Shaping a nanobody against CTO1 family protein C17G9.12c

The binder covers a largely helical surface of the Schizosaccharomyces pombe CTO1 family protein C17G9.12c, rich in aromatic side chains and bordered by loops bearing a cluster of acidic residues. It is a 118-residue nanobody that meets this surface with its framework and its three binding loops, CDR1, CDR2 and CDR3.

Target sequence: MLYIVDFDETITTYDTIHLLAEAVNKPEEWSVISDKYWQEYLAWREALPHSTTLTSYLPLLGGSRYLEEASIKRIEKSQYFSGLSEGALDNIVQLITLRAGFVEFINALVPDLRVSKTIFHVLSVNWSARVIEQTLLHHTDLTADLLCVHANDFDFDTSTNTTNGRILARNASSLLMNSTDKVREFRRIVQTDAVSSPLNVVYIGDSPTDFGCLQISPISILMRSNQKYYDILSRFEDVQLVDISEFPVQKAVPGKKIIYTCSDWCAIQKAFLA

Starting nanobody: EVQLVESGGGLVQPGGSLRLSCAASGFTVSSNYMSWVRQAPGKGLEWIGRIYTSGSTSYNPSLKSLVTISRDNSKNTLYLQMNSLRAEDTATYYCARSQWLRTGSDYWGQGTTVTVSS

The two are predicted to dock like this:
């Protein structure tokens, strides 16, 4: 089994990106950057047309690229994330809590990871691959050789051993900012590992940035972090939502993508590892 | 389950004051960026302001002298104090849990209607 998994609110209980900004502790400077993004997002959101299918919705989500790029450019130009030590980033790990059943699931998976019977990847729009890695290594039996994180990361100034204010792609061809970017990198992961092993692919995510990967993955799981996201998917004519307890469905409805749903990792473990 | 429930709307005279409440459940208000946004009839969305996890606030410059955002962490409730209300402040007022970098991750209440009329 090839697992490709979102981080924020899929593995974690809550979104963690705001913790990165808070570690800098310059709230007035941050509010200028963050408020500008929010205003642009509101304008984009209001202009978004109605969609009755996931297929027609995904290109609309891809239309957010310009406001996501503008936000990253404002962050870099302001140098807001310049001067963070590795220790400052590692302290954020102590503030992160994991979703119920994840530690048990991943620790049960480790024997198969060691013999390459299964593969585990994280695919995230987060800005710190380091925080993702340190969180997983701190809370689980995973070792660095069993884990691959595809996300953004802070670049470091080697002369100061602190961040230089830039945000770069890590284990990805370019920055990961939206659903279209996640689909691009999902396909690259599958192409690499499908050549190496005939594994079934599972994508697990919680939010609209995951919807592209949920559409194209052979096995797709929505972690129910928010009823709004479930409701969005449930209205699409080309989607069938099925509780993970019914995995595997023997008869799919023609023209519909099956997306399994669950509220925690205990349900995934019962369905896949029982 | 995440819920946001706005209250305190109604009819108010020009020059009056009103305090709106937003009761949150299923998450902690003080651990999230929280926003007030309004929509006048037939108009687009207008952000009012935001409160950060630190307690720091930011406002739309056109409204800054008229509004104050606060929260009560013991009640998990967000507030919008509005003063010197005018007819153009007639709108539906929403509280939102605003997330960043996750397109479509924002969560909104149903809104409460404020009518400023003599």
């Amino acid at each position: 089994m090839l697992y490709i998994v979102d981080f924020d609110e899929t593995i974690t209980t809550y979104d963690t990106i705001h913790l990165l900004a808070e570690a800098v502790n310059k709230p007035e400077e941050w509010s200028v950057i963050s408020d500008k993004y929010w205003q642009e997002y509101l304008a984009w959101r209001e202009a978004l047309p109605h969609s009755t299918t996931l297929t027609s919705y995904l290109p609309l989500l891809g239309g957010s690229r310009y406001l996501e790029e503008a936000s990253i450019k404002r962050i870099e130009k302001s140098q807001y994330f310049s001067g963070l030590s590795e220790g400052a980033l590692d302290n954020i790990v102590q503030l992160i809590t994991l979703r119920a059943g994840f530690v048990e699931f991943i620790n049960a998976l480790v024997p198969d990871l060691r013999v390459s019977k299964t593969i585990f990847h994280v695919l995230s729009v987060n800005w710190s691959a380091r925080v993702i890695e340190q969180t997983l290594l701190h809370h689980t039996d995973l070792t660095a050789d069993l884990l691959c994180v595809h996300a953004n990361d802070f670049d470091f100034d080697t002369s100061t051993n602190t961040t230089n204010g830039r945000i770069l792609a890590r284990n990805a061809s370019s920055l990961l900012m939206n659903s279209t970017d996640k689909v691009r990198e999902f396909r690259r992961i599958v192409q690499t590992d499908a050549v190496s092993s005939p594994l079934n692919v599972v994508y697990i995510g919680d939010s609209p940035t995951d919807f592209g990967c949920l559409q194209i993955s052979p096995i797709s799981i929505l972690m129910r972090s928010n009823q709004k996201y479930y409701d969005i998917l449930s209205r699409f004519e080309d989607v069938q939502l099925v509780d993970i307890s019914e995995f595997p469905v023997q008869k799919a409805v023609p023209g519909k993508k099956i997306i399994y749903t669950c509220s925690d990792w205990c349900a995934i473990q019962k369905a896949f590892l029982a | 389950e995440v819920q946001l429930v706005e209250s305190g709307g109604g009819l108010v005279q020009p020059g009056g004051s009103l305090r709106l409440s937003c009761a949150a459940s299923g998450f902690t208000v003080s651990s999230n960026y929280m926003s007030w946004v309004r929509q006048a009839p037939g108009k687009g969305l207008e952000w009012i302001g935001r409160i950060y996890t630190s307690g720091s606030t930011s406002y739309n410059p056109s409204l800054k002298s008229l509004v104050t955002i606060s929260r009560d962490n013991s009640k998990n409730t967000l507030y919008l104090q509005m003063n010197s209300l005018r007819a153009e402040d007639t709108a539906t007022y929403y509280c939102a849990r605003s997330q960043w970098l996750r397109t479509g991750s924002d969560y909104w209440g149903q809104g409460t209607t404020v009518t400023v009329s003599s």

Numbering runs sequentially along each chain and follows no antibody scheme. All structures and effects on binding are computed, not measured. Each variant is built from and compared with the parent sequence, the best design up to that point.

1. Problem: In CDR3, Leu101 rests against target Ile17 and Trp127, while Thr103 touches target Trp44 and hydrogen-bonds to Ser64 and Glu68. Can I make Leu101Tyr and Thr103His without losing binding? Solution: Yes, binding is predicted to hold about steady, and the parent sequence stays. Tyr101 lies among target Trp30, Tyr37 and Trp127 and hydrogen-bonds to Ser71. His103 keeps threonine's hydrogen bonds but leaves target Trp44, so gains and losses may cancel.

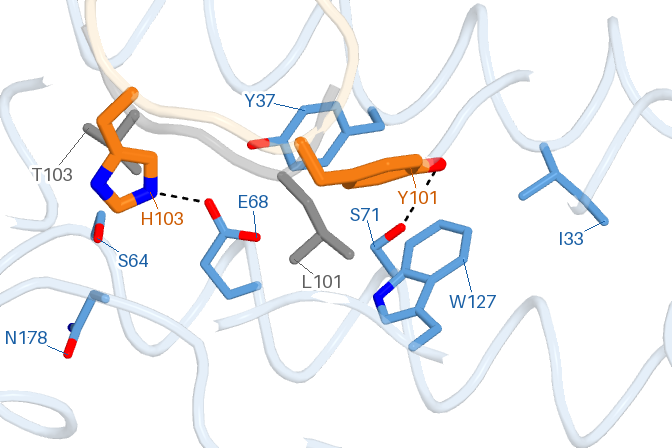
Leu101Tyr and Thr103His, with old side chains in gray, new ones in orange, and target residues including Tyr37, Glu68 and Trp127 in blue. Here and below, any dashes link polar atoms that lie close in one sampled model; the text counts only contacts that most of the models share.

2. Problem: Would Leu101Met, replacing the leucine beside target Ile17 and Trp127, make the nanobody bind any differently? Solution: Yes, slightly more strongly in the prediction, and this becomes the parent sequence. Met101 keeps target Trp127 and trades Ile17 for Glu68. Its flexible, unbranched side chain may fit the space a little better.

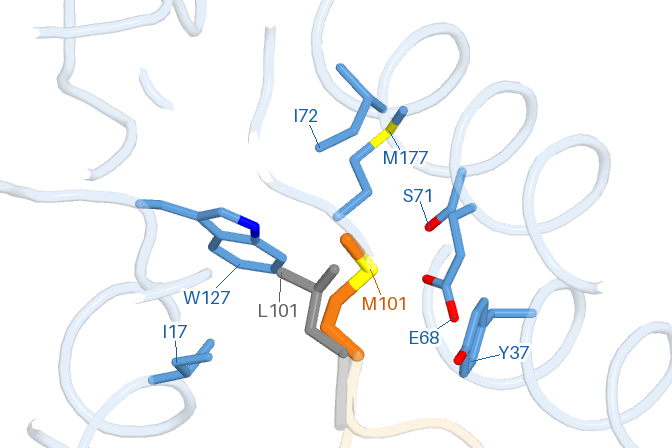
Leu101Met with target Ile17, Glu68 and Trp127.

3. Problem: Met101 lies against target Glu68 and Trp127. Does Met101Lys impair binding? Solution: Yes, predicted binding is severely impaired, so methionine stays. Lys101 touches target Ile17 and Trp127 but forms no salt bridge. The likely cost is burying a charge among hydrophobic neighbors.

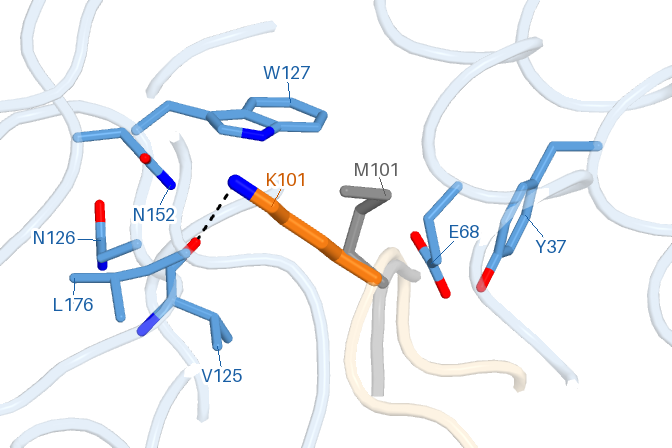
Met101Lys with target Tyr37, Glu68 and Trp127.

4. Problem: Met101 contacts target Glu68 and Trp127, and its CDR3 neighbor Arg102 forms salt bridges with target Glu9, Asp15 and Asp206. Can I order Met101Leu with Arg102Glu and expect to keep binding? Solution: No, modelled binding drops, and neither replacement is kept. Leu101 touches target Tyr37 and Trp127, while Glu102 sits near target Asp8, Glu9 and Asp15. Lost salt bridges and repulsion between acids are plausible causes, although the glutamate is not tested alone.

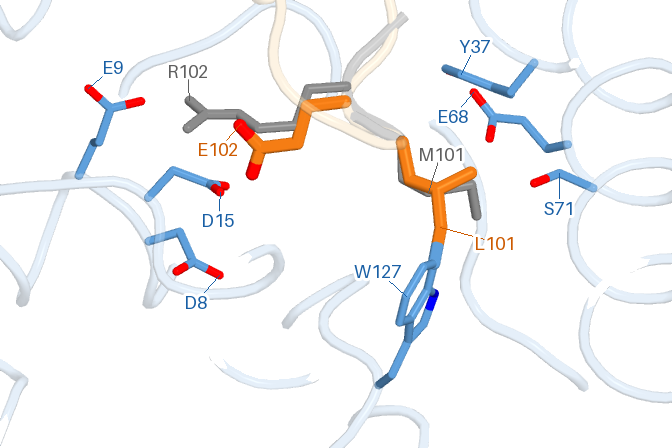
Arg102Glu and Met101Leu with target Asp8, Glu9, Asp15 and Trp127.

5. Problem: Ser105 in CDR3 touches target Tyr229 and hydrogen-bonds to it through the backbone, while Met101 meets target Glu68 and Trp127. Would Met101Tyr with Ser105Lys change binding? Solution: Yes, it is predicted to be far weaker, and the parent sequence stands. The variant cannot be placed reliably on the target, so no contacts explain the loss.

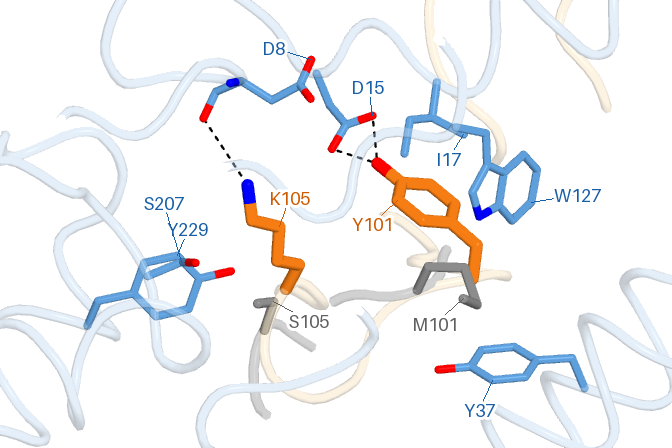
Met101Tyr and Ser105Lys with target Asp15, Trp127 and Tyr229.

6. Problem: Trp100 in CDR3 sits against target Trp30, Ser34, Tyr37 and Trp127, and Met101 against target Glu68 and Trp127. Does Trp100Phe with Met101Tyr impair binding? Solution: No, it improves predicted binding, and both replacements enter the parent sequence. Phe100 leaves target Tyr37 and adds Ile17 and His18. Tyr101 hydrogen-bonds to target Asp15 and touches Ile17 and Val125, while binder Gly104 gains a backbone hydrogen bond to target Lys228. The smaller ring may make room for an aromatic neighbor, but neither replacement can take the credit alone.

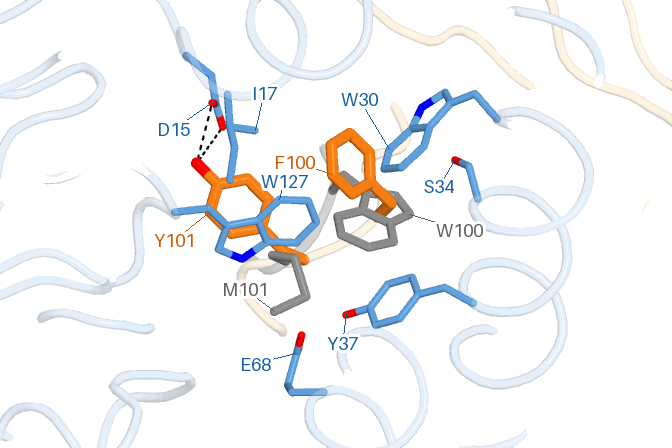
Trp100Phe and Met101Tyr with target Asp15, Ile17, Trp30 and Trp127.

7. Problem: Asn32 in CDR1 has no stable target contact, Gln99 in CDR3 grazes target Asp15, Tyr37 and Trp38, and Phe100 meets target Ile17, His18, Trp30, Ser34 and Trp127. Can I combine Asn32His, Gln99His and Phe100Trp without losing binding? Solution: No, binding is expected to fall sharply, and the variant is dropped. Its modelled position is too uncertain to show why.

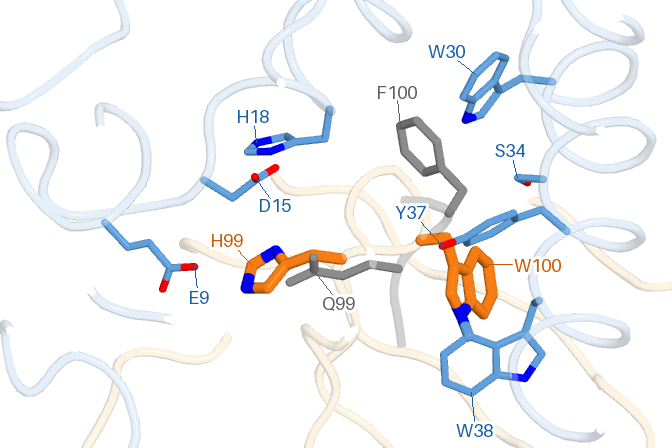
Phe100Trp and Gln99His with target Asp15, Trp30, Tyr37 and Trp38.

8. Problem: Thr53 in CDR2 hydrogen-bonds to target Glu22, and Phe100 lies by target Ile17, His18 and Trp30. Would Thr53Ser with Phe100Trp bind any differently? Solution: Yes, more weakly by prediction, so neither is kept. Ser53 preserves the hydrogen bond. Trp100 shifts toward target Tyr37 and Ile75, while binder Arg102 loses target Val125 and binder Thr103 loses target Tyr41 and a backbone bond to Glu68. The larger ring may unsettle the loop, though the serine could also contribute.

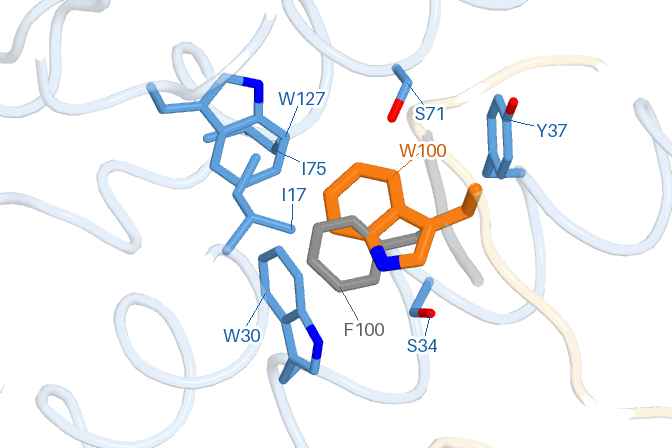
Phe100Trp with target Trp30, Tyr37, Ile75 and Trp127.

9. Problem: Ser54 in CDR2 only brushes target Pro27, while Phe100 has partners including target Trp30, Ser34 and Trp127. Does Ser54Arg with Phe100Trp impair binding? Solution: Yes, computed binding is impaired, and the parent sequence is unchanged. Arg54 touches target Glu22 and hydrogen-bonds to Asn25, and Trp100 exchanges target Ser34 for Tyr37. These contacts offer no clear reason for the decline.

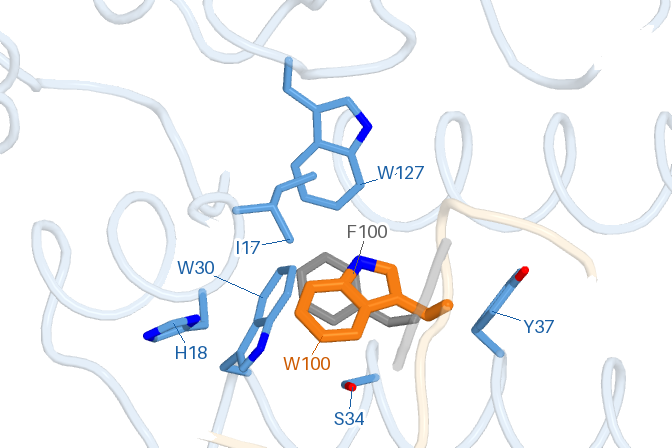
Phe100Trp with target Ile17, His18, Trp30 and Tyr37.

10. Problem: Ser56 in CDR2 skims target Pro27, Ser98 in CDR3 rests on target Trp38, and Phe100 reaches target Ile17, His18 and Trp30. Can I order Ser56Arg, Ser98Val and Phe100Trp together without worrying about binding? Solution: No, predicted binding drops steeply, and none is carried forward. Arg56 hydrogen-bonds to target Ser31, Val98 stays on target Trp38, and Trp100 moves toward target Ile33 and Tyr37. Elsewhere CDR3 gains hydrogen bonds but gives up contacts with target Asp15, Val125 and Glu68, suggesting a rearranged loop that fits less well.

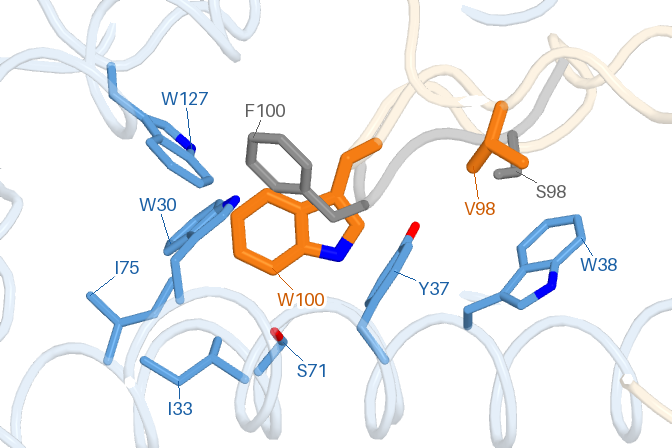
Phe100Trp and Ser98Val with target Trp30, Ile33, Tyr37 and Trp38.

11. Problem: Tyr101 hydrogen-bonds to target Asp15 and touches Ile17 and Val125. Would Tyr101Trp make any difference to binding? Solution: Yes, binding is predicted to be stronger, and this becomes the parent sequence. Trp101 settles among target Trp30, Ser34, Tyr37 and Trp127 and hydrogen-bonds to Ser71. Binder Phe100 gives up target Ile17, Trp30 and Ser34, while binder Arg102 gains a hydrogen bond to the backbone of target Asp8. The broad indole ring probably fills the aromatic pocket well from this position.

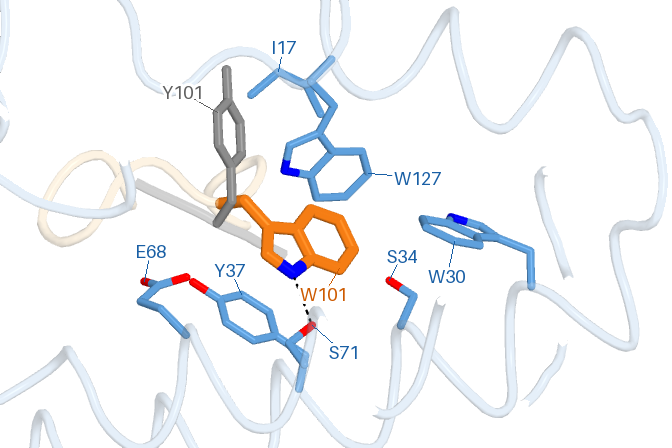
Tyr101Trp with target Trp30, Tyr37, Ser71 and Trp127.

12. Problem: Phe100 now rests on target Asp15, Trp101 occupies the aromatic pocket, and Gly104 in CDR3 makes a backbone hydrogen bond to target Tyr41. Do Phe100Trp, Trp101Tyr and Gly104Ala impair binding? Solution: Yes, modelled binding is greatly impaired, and the variant is set aside. Trp100 touches target Ser34, Tyr101 holds the pocket, and Ala104 turns to target Pro208 and Tyr229. Binder Tyr33, Tyr52 and Arg102 lose packing against target His18, Trp30 and Asp8 respectively, so the disturbance seems to spread beyond CDR3.

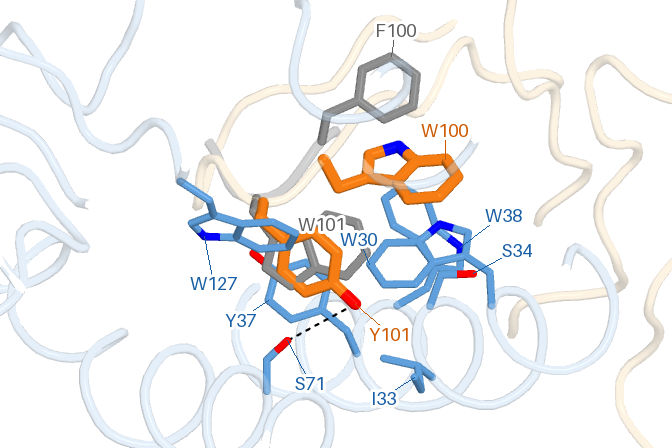
Trp101Tyr and Phe100Trp with target Trp30, Ser34, Tyr37 and Trp127.

13. Problem: Ser56 scarcely reaches target Pro27, whereas Arg102 pairs with target Glu9, Asp15 and Asp206. Can I introduce Ser56Arg and Arg102Ser without sacrificing binding? Solution: No, a large drop is predicted, so both are discarded. Arg56 touches target Glu28, and Ser102 contacts target Tyr37, Glu68, Val125 and Met177. A short, neutral serine cannot replace the salt bridges, which plausibly matters even though binder Arg97 now pairs with target Glu9. The effects of the two replacements are not separated.

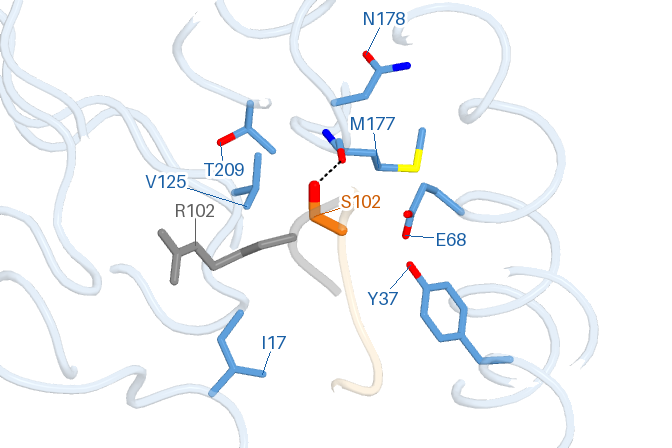
Arg102Ser with target Tyr37, Glu68, Val125 and Met177.

14. Problem: Phe100 touches target Asp15, Trp101 fills the aromatic pocket, and Thr103 contacts target Trp44, Ser64 and Glu68. Would Phe100Trp, Trp101Tyr and Thr103Met alter binding? Solution: Yes, it is computed to be much weaker, and the parent sequence stays. Methionine lacks threonine's hydrogen-bonding hydroxyl, but without a dependable model of the complex the cause remains open.

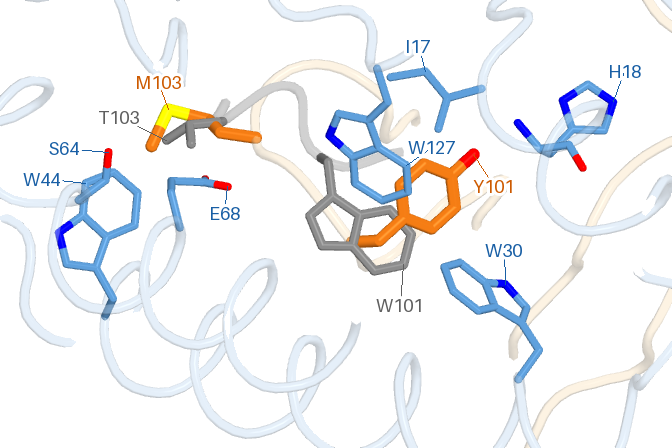
Trp101Tyr and Thr103Met with target Trp44, Ser64, Glu68 and Trp127.

15. Problem: With Phe100 on target Asp15, Trp101 in the pocket and Thr103 bonded to target Ser64 and Glu68, do Phe100Trp, Trp101Tyr and Thr103Ser impair binding? Solution: Yes, predicted binding suffers badly, and none is kept. Ser103 preserves those hydrogen bonds. Trp100 takes over target Trp30, Ser34 and Trp127, Tyr101 moves to target Asp15, Ile17 and Val125, and binder Arg102 stops packing against target Asp8. Losing Trp101 from the pocket may contribute, though no single replacement can be blamed.

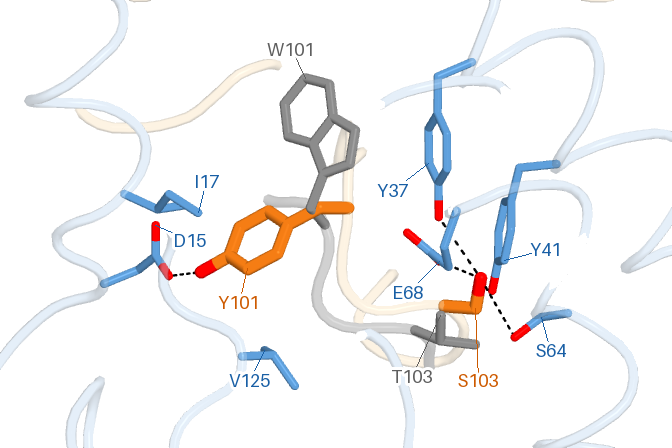
Trp101Tyr and Thr103Ser with target Asp15, Ile17, Ser64 and Glu68.

The best design overall is variant 11, which differs from the start by Trp100Phe and Leu101Trp. It is predicted to bind far better than the starting nanobody, and its interface is modelled with confidence.

Final sequence: EVQLVESGGGLVQPGGSLRLSCAASGFTVSSNYMSWVRQAPGKGLEWIGRIYTSGSTSYNPSLKSLVTISRDNSKNTLYLQMNSLRAEDTATYYCARSQFWRTGSDYWGQGTTVTVSS

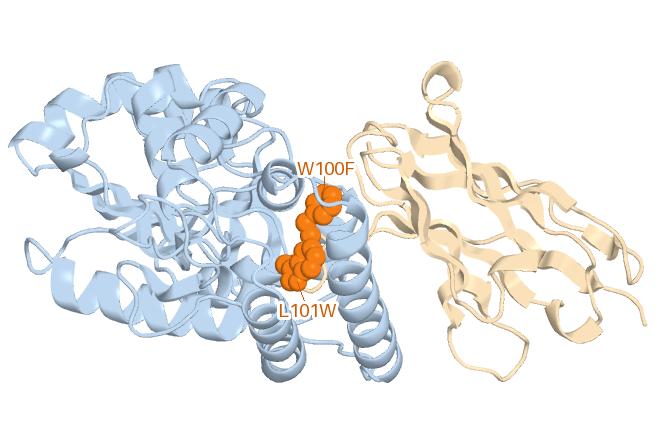
The whole final complex, with the target in pale blue, the binder in pale orange and the side chains of Trp100Phe and Leu101Trp as orange spheres.

The predictions favor a CDR3 that matches both the target's aromatic pocket and its acidic cluster. At binder position 101, that means tryptophan among target Trp30, Tyr37 and Trp127, with phenylalanine beside it at 100. At 102, it means a long, positive arginine reaching target Glu9, Asp15 and Asp206. The best design also keeps a small, polar Thr103 bonded to target Ser64 and Glu68, followed by binder Gly104 and Ser105, though none of these is varied alone.

Around that core, binder Trp47 and Trp108 cover target Trp38 and Leu42, while binder Arg50 and Asp106 pair with target Asp35 and Arg45 respectively. Their importance is inferred from modelled contacts only.

The predictions disfavor lysine at 101 and variants that remove the positive charge at 102. Every variant restoring tryptophan at 100 also fares worse, as does every one adding arginine to CDR2, although always alongside other replacements. Extra contacts alone do not ensure better predicted binding, so each replacement is best judged together with what its neighbors gain or lose.